# Substitutions in a nanobody against an ATP synthase subunit

The target is the F0F1 ATP synthase subunit epsilon from Psychroflexus, possibly one domain of it.

Target sequence: MHLEIVSPEDIILSEEVKSVSVPGMSGEFQILDNHAPVVSVLQKGTIKLDSSVTLPKKSKDKFYEKESKYNFDISGGVIELQDNKVVILID

Starting nanobody, the first template, numbered sequentially along the chain: QVQLAESGGGLVQPGGSLRLSCSASGGNDRFFSMGWYRQAPGKQRELVASIVGVLGRTTNYADSVKGRFTISRDNVEKRVYLEMNNLKPEDTAVYYCNAQFLSREYWGQGTQVTVSS

Every structure and every outcome below is a prediction model's view of the interface, not a laboratory measurement.

## 1. G27S/F101L

What happens to predicted binding when G27 in CDR1 becomes serine and F101 in CDR3 becomes leucine?

Predicted binding is far weaker, so the template stays as it is. In the template, F101 lies against the target's V6, S7, P8, L89 and I90, while G27 only grazes P8 and E9. For the mutant, the model gives no placement reliable enough to read contacts from. Leucine lacks the aromatic ring of phenylalanine, which may matter here, but the two substitutions come together and neither can be blamed alone.

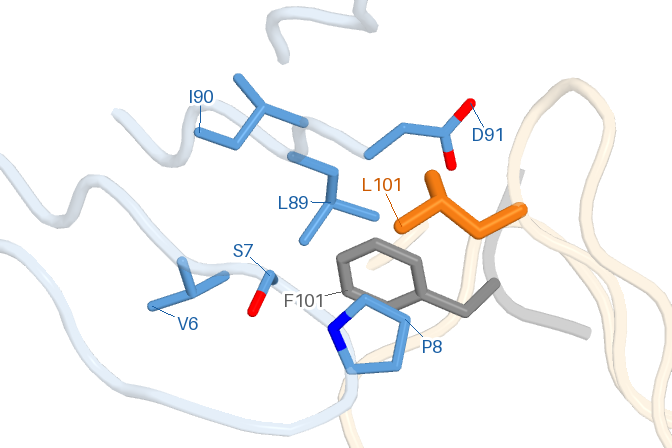
Close-up of F101L with the target's V6, S7, P8, L89, I90 and D91; the old side chain is gray, the new one orange and the target's residues blue. Each close-up shows one of several predicted models, with close polar atoms joined by dashes; only those that persist from model to model count as bonds in the text.

## 2. N28P/F32Y

Two CDR1 positions change together: N28 to proline and F32 to tyrosine. Is the mutant better than the template?

It is: predicted binding is stronger, and this mutant becomes the new template. The gain comes despite a loss of hydrogen bonds. The N28 side chain bonds to the backbone of the target's S7 and P8, its backbone also bonds to that of P8, and it touches V6. P28 keeps only a packing contact with P8. Residue 32 moves from the target's V39 and V78 to L89. Nearby, the binder's D29 gains contact with I11 and the backbone of G56 gains a hydrogen bond to Q82, while V54 loses L89. Nonpolar proline may suit the nonpolar P8, but the contacts don't separate its effect from that of Y32.

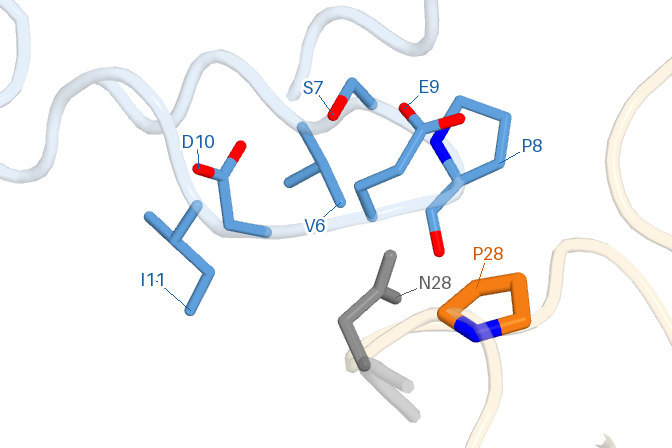
Close-up of N28P with the target's V6, S7, P8, E9, D10 and I11.

## 3. Y32H/G56F

Now Y32 in CDR1 becomes histidine and G56 in CDR2 becomes phenylalanine. Which way does the prediction move?

Hardly at all: predicted binding is about the same, and the template is kept. H32 still touches the target's L89, as Y32 does. G56 has only backbone hydrogen bonds, to E80 and Q82. F56 keeps the one to E80 and adds packing against P37, V38, V39 and Q82. That extra contact brings no predicted gain in this pairing. A cost from histidine could be hiding a benefit from phenylalanine, but this mutant alone can't show it.

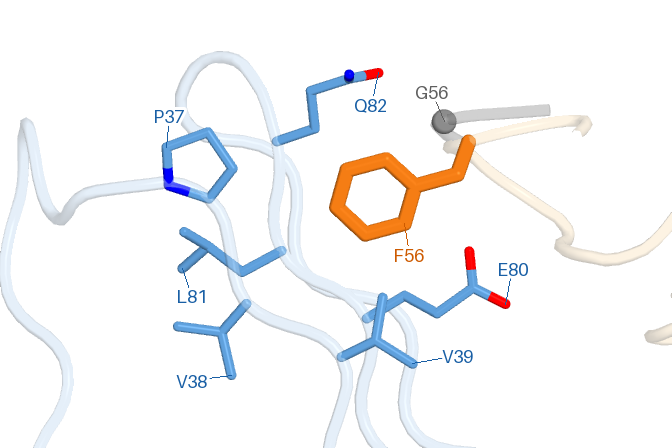
Close-up of G56F with the target's P37, V38, V39, E80, L81 and Q82.

## 4. R30H/G56H

Suppose histidine goes in at two places, replacing R30 in CDR1 and G56 in CDR2. Does the template improve?

No, predicted binding is weaker and the template is unchanged. R30 forms a salt bridge with the target's E4 and packs against V6; H30 keeps a hydrogen bond to E4 but loses V6. H56 holds the same backbone hydrogen bonds to E80 and Q82 as G56, and its side chain adds no contact. Since the two changes arrive together, the contacts don't settle which one is costly.

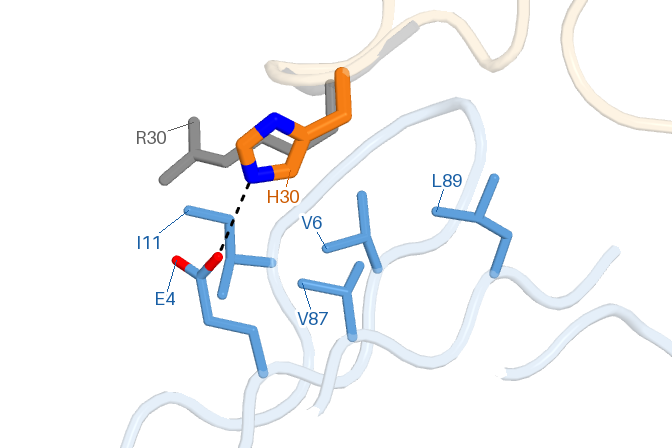
Close-up of R30H with the target's E4, V6, I11, V87 and L89.

## 5. L55N

L55 sits in CDR2. What does a single substitution to asparagine do?

Predicted binding is far weaker, and the template stands. L55 packs against the target's E80, L81, Q82, K85 and V87, and its backbone bonds to E80. N55 keeps that backbone bond and adds a side-chain hydrogen bond to E80, but all the packing goes. Neighbors shift too: V54 gains E80 and L89, R57 gains a hydrogen bond to Q82, and G56 loses its backbone bonds to E80 and Q82. The likely reason is that a polar asparagine can't replace leucine's hydrophobic contact.

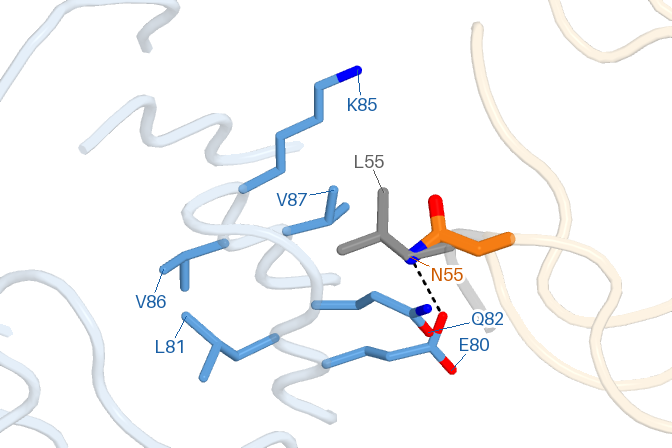
Close-up of L55N with the target's E80, L81, Q82, K85, V86 and V87.

## 6. R104F

In CDR3, R104 is replaced by phenylalanine. Is a large aromatic side chain as good as a charged one here?

Not by this prediction: binding is weaker, and the template remains. Both side chains pack against the target's P8, but only R104 forms a salt bridge with D91. Phenylalanine carries no charge to pair with that aspartate, which probably explains the loss.

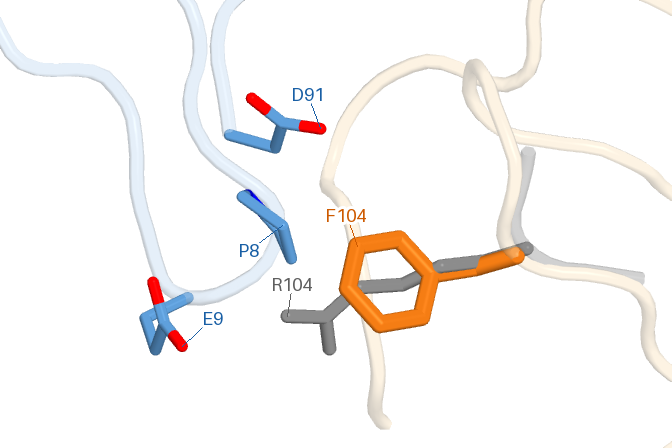
Close-up of R104F with the target's P8, E9 and D91.

## 7. G56S/L102I

This mutant combines serine for G56 in CDR2 with isoleucine for L102 in CDR3. How does it compare with the template?

The two are nearly level: predicted binding is about the same, and the template is retained. S56 keeps the backbone hydrogen bonds to the target's E80 and Q82 and adds one from its side chain to E80. L102 touches G77, V78, L89, I90 and D91; I102 keeps the last three. Leucine and isoleucine are alike in size and polarity, which may be why the swap is tolerated, although opposing small effects could also cancel.

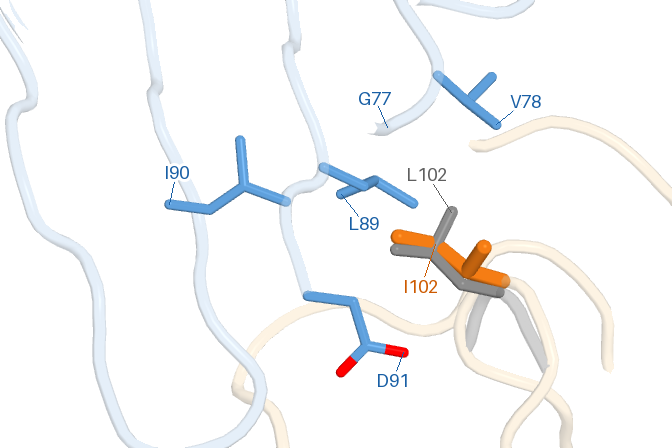
Close-up of L102I with the target's G77, V78, L89, I90 and D91.

## 8. G56F

Phenylalanine returns at position 56, this time with Y32 left in place. What is the result?

Predicted binding is stronger, and G56F is carried into the new template. F56 packs against the target's P37, V38, V39 and Q82, where glycine has no side chain to offer. The backbone hydrogen bonds to E80 and Q82 disappear, while Y32 gains contact with V78 and E80. The added hydrophobic contact seems to outweigh the lost bonds. Set beside trial 3, the result also hints that histidine at position 32 carries a cost.

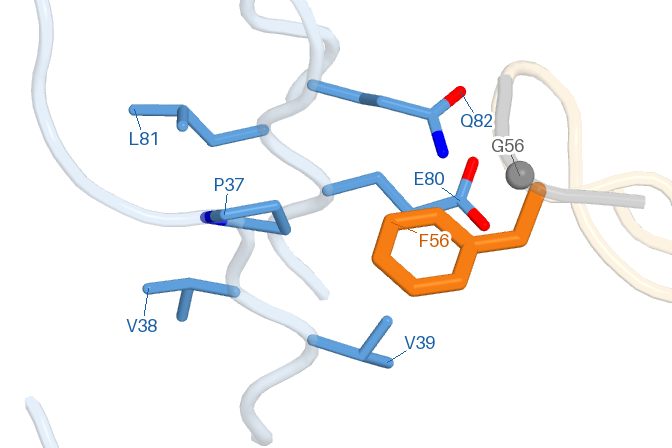
Close-up of G56F with the target's P37, V38, V39, E80, L81 and Q82.

## 9. F56L/F101L

Can leucine stand in for phenylalanine at both position 56 in CDR2 and position 101 in CDR3?

Apparently not, since predicted binding is far weaker and the template holds. L56 keeps the target's P37, V39 and Q82 but loses V38. L101 keeps P8 and L89 but loses V6, S7 and I90. Elsewhere, Y32 loses E80, L55 loses Q82, and R104 loses its salt bridge with D91, while S103 gains a hydrogen bond to D91. Leucine is smaller than phenylalanine and has no ring, which fits the thinner contacts, but the pair doesn't show which position matters more.

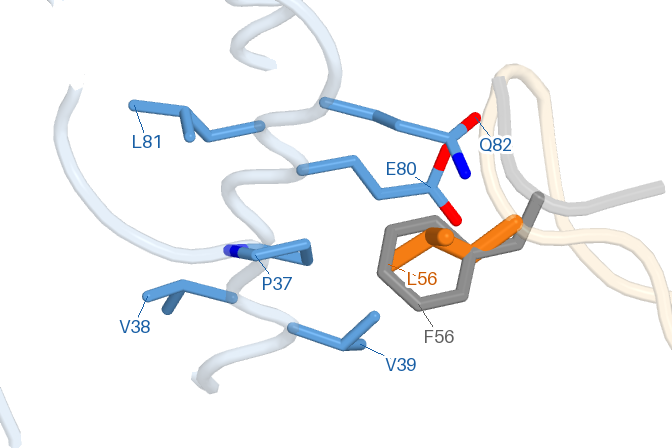
Close-up of F56L with the target's P37, V38, V39, E80, L81 and Q82.

## 10. R30Y

R30 in CDR1 becomes tyrosine, with nothing else altered. Does the mutant gain or lose?

It loses: predicted binding is weaker, and the template keeps R30. Arginine's salt bridge with the target's E4 gives way to a hydrogen bond, and Y30 packs against both E4 and V6. In CDR3, F101 loses I90. Y30 touches the target about as much as R30 does, so the contacts don't clearly explain the drop.

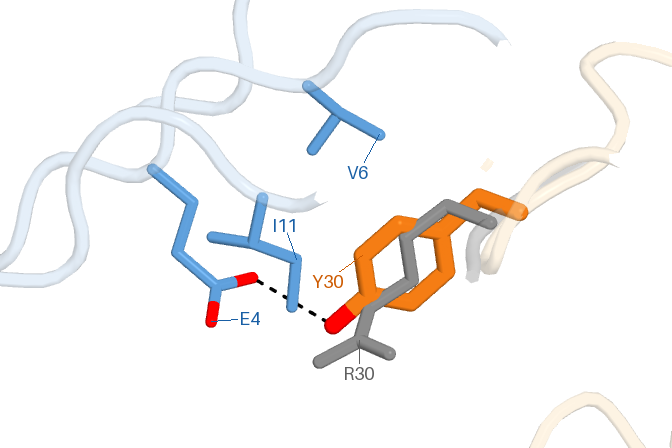
Close-up of R30Y with the target's E4, V6 and I11.

## 11. F101S

F101 is now changed by itself, to serine. How much does the prediction shift?

A great deal: predicted binding is far weaker, and the template is unchanged. All of F101's packing, against the target's V6, S7, P8, L89 and I90, is gone, and S101 offers a hydrogen bond to D91 instead. R104 loses its salt bridge with D91, D29 loses I11 and Y32 loses E80. P28 gains D10 and I11, and V54 gains L89, without making up the difference. Serine is probably too small and polar to fill a role that rests on hydrophobic contact.

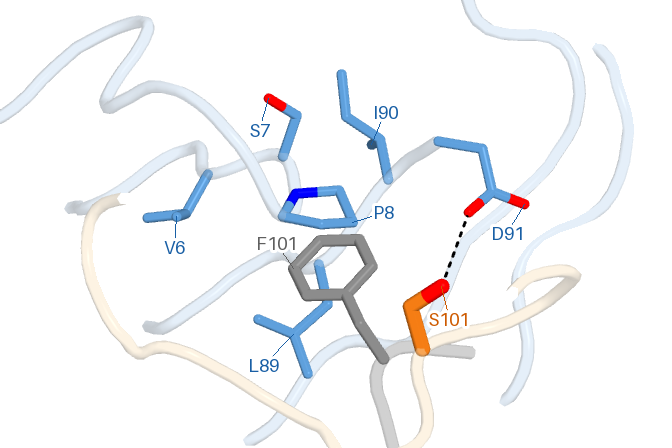
Close-up of F101S with the target's V6, S7, P8, L89, I90 and D91.

## 12. L55I/L102F

Both changes here swap one hydrophobic side chain for another: L55 to isoleucine in CDR2 and L102 to phenylalanine in CDR3. Does the template tolerate them?

It doesn't; predicted binding is far weaker, and neither is kept. I55 holds its backbone bond to the target's E80 and packs against E80, L81, K85 and V87, losing only Q82. F102 keeps G77, V78 and D91 and adds G76, but loses L89 and I90. R104 also loses its salt bridge with D91. Small gains appear at V54 with L89, F56 with E80, and S103 with D91. The extra bulk of phenylalanine may fit poorly at 102, but this mutant doesn't isolate it.

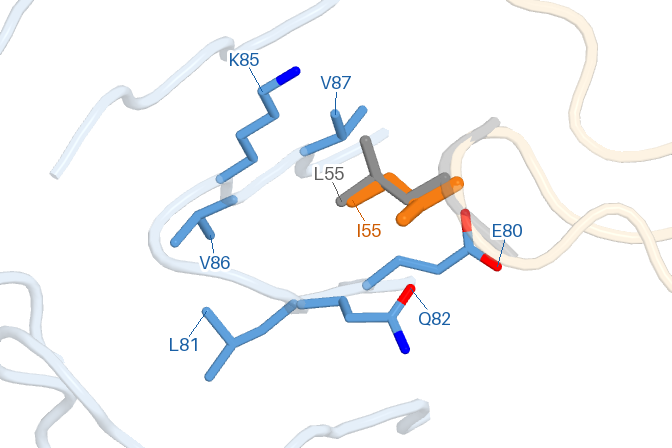
Close-up of L55I with the target's E80, L81, Q82, K85, V86 and V87.

## 13. L102I/R104L

Two CDR3 residues change: L102 to isoleucine and R104 to leucine. Where does predicted binding go?

It is weaker, and the template stays. I102 keeps the target's G77, L89, I90 and D91, losing V78. L104 still packs against P8 but can't form the salt bridge with D91, and F101 loses I90. The missing charge at 104 is the likelier cause, in line with R104F, though the pairing leaves some doubt.

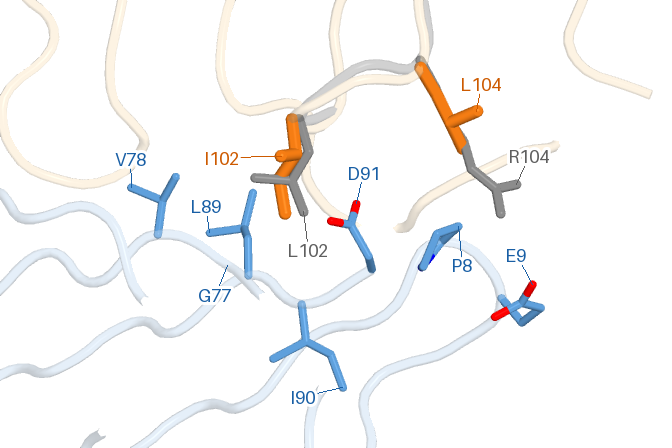
Close-up of L102I and R104L with the target's P8, E9, G77, V78, L89, I90 and D91.

## 14. D29Y/R30S

In CDR1, D29 becomes tyrosine and R30 becomes serine. What should a reader expect from removing both charges?

Predicted binding is stronger, and the mutant becomes the new template. Yet neither new side chain makes a lasting contact: D29's touch on the target's I11 is lost, as are R30's salt bridge with E4 and its packing on V6. Y32 also loses V78, E80 and L89. The visible gain is at P28, which now reaches V6, E9 and D10. That may help, but the contacts don't fully explain the improvement or divide it between the two substitutions.

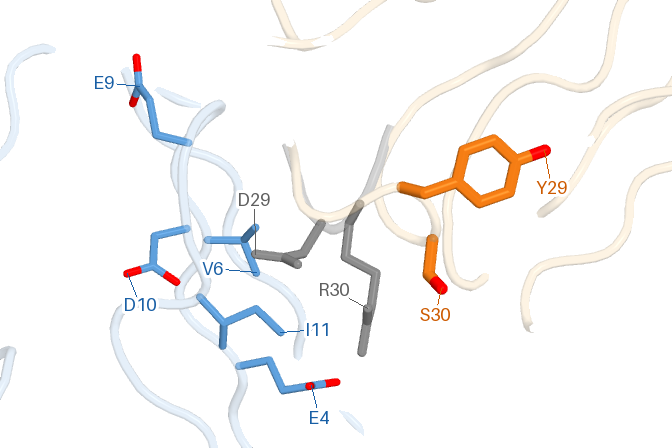
Close-up of R30S and D29Y with the target's E4, V6, E9, D10 and I11.

## 15. P28H

With P28 now touching more of the target, what does histidine do in its place?

Predicted binding is weaker, and proline is kept. P28 packs against the target's V6, P8, E9 and D10; H28 touches only D10 and I11, and Y32 loses P8. Histidine is more polar than proline, which may suit V6 and P8 less well.

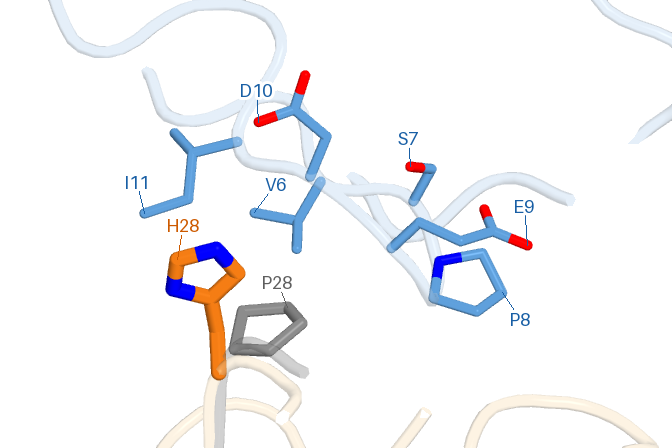
Close-up of P28H with the target's V6, S7, P8, E9, D10 and I11.

## 16. G27S

Finally, G27 in CDR1 becomes serine on its own. Is so small a change neutral?

Far from it: predicted binding is far weaker, and the template keeps glycine. The contacts would suggest otherwise. G27 barely meets the target's P8 and E9, whereas the S27 side chain forms a hydrogen bond to the backbone of P8, and F56 gains E80. Nothing in these contacts explains the loss.

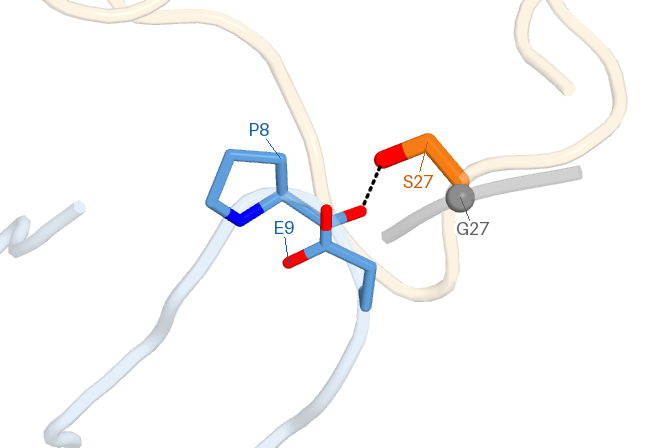
Close-up of G27S with the target's P8 and E9.

## The best design

The overall best is the mutant from trial 14, which carries N28P, D29Y, R30S, F32Y and G56F. Its predicted binding is far stronger than that of the starting nanobody.

Final sequence: QVQLAESGGGLVQPGGSLRLSCSASGGPYSFYSMGWYRQAPGKQRELVASIVGVLFRTTNYADSVKGRFTISRDNVEKRVYLEMNNLKPEDTAVYYCNAQFLSREYWGQGTQVTVSS

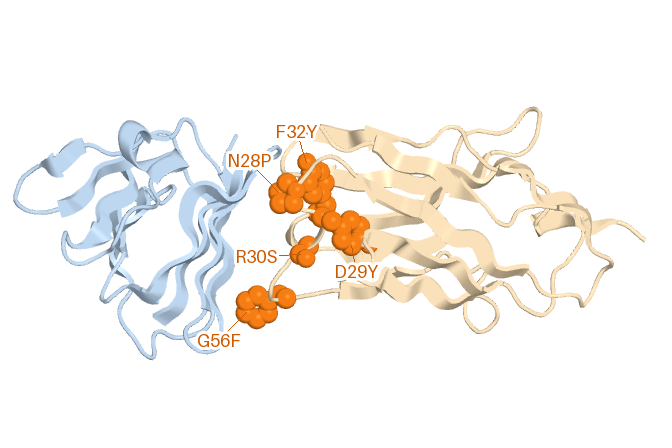
The whole final complex, with the target pale blue, the binder pale orange and the side chains that differ from the start shown as orange spheres.

## What this target wants from a binder

The predictions favor a largely hydrophobic interface with a charged contact at its edge. F101 is central, covering the target's V6, S7, P8 and L89. Serine there is far weaker, and both mutants with leucine there are too, though each carries a second change. L55 belongs against E80, L81, K85 and V87: asparagine is far weaker, while isoleucine was tried only alongside L102F. At 56, phenylalanine outperforms glycine by reaching P37, V39, L81 and Q82.

Position 102 appears to accept leucine or isoleucine; phenylalanine is doubtful, having been tested only with L55I. Position 104 calls for a positive charge, since R104 pairs with D91, and in the final model with E9 as well. Both uncharged replacements are weaker, one of them in a pair.

In CDR1, the predictions favor proline at 28 over histidine, and probably over asparagine, which was replaced together with F32. Glycine at 27 is best left alone, even though the contacts don't say why. R30 is a caution against trusting a salt bridge on sight: histidine and tyrosine are weaker there, yet serine is part of a stronger mutant with D29Y. Above all, avoid trading hydrophobic contact at 55 or 101 for a single new hydrogen bond.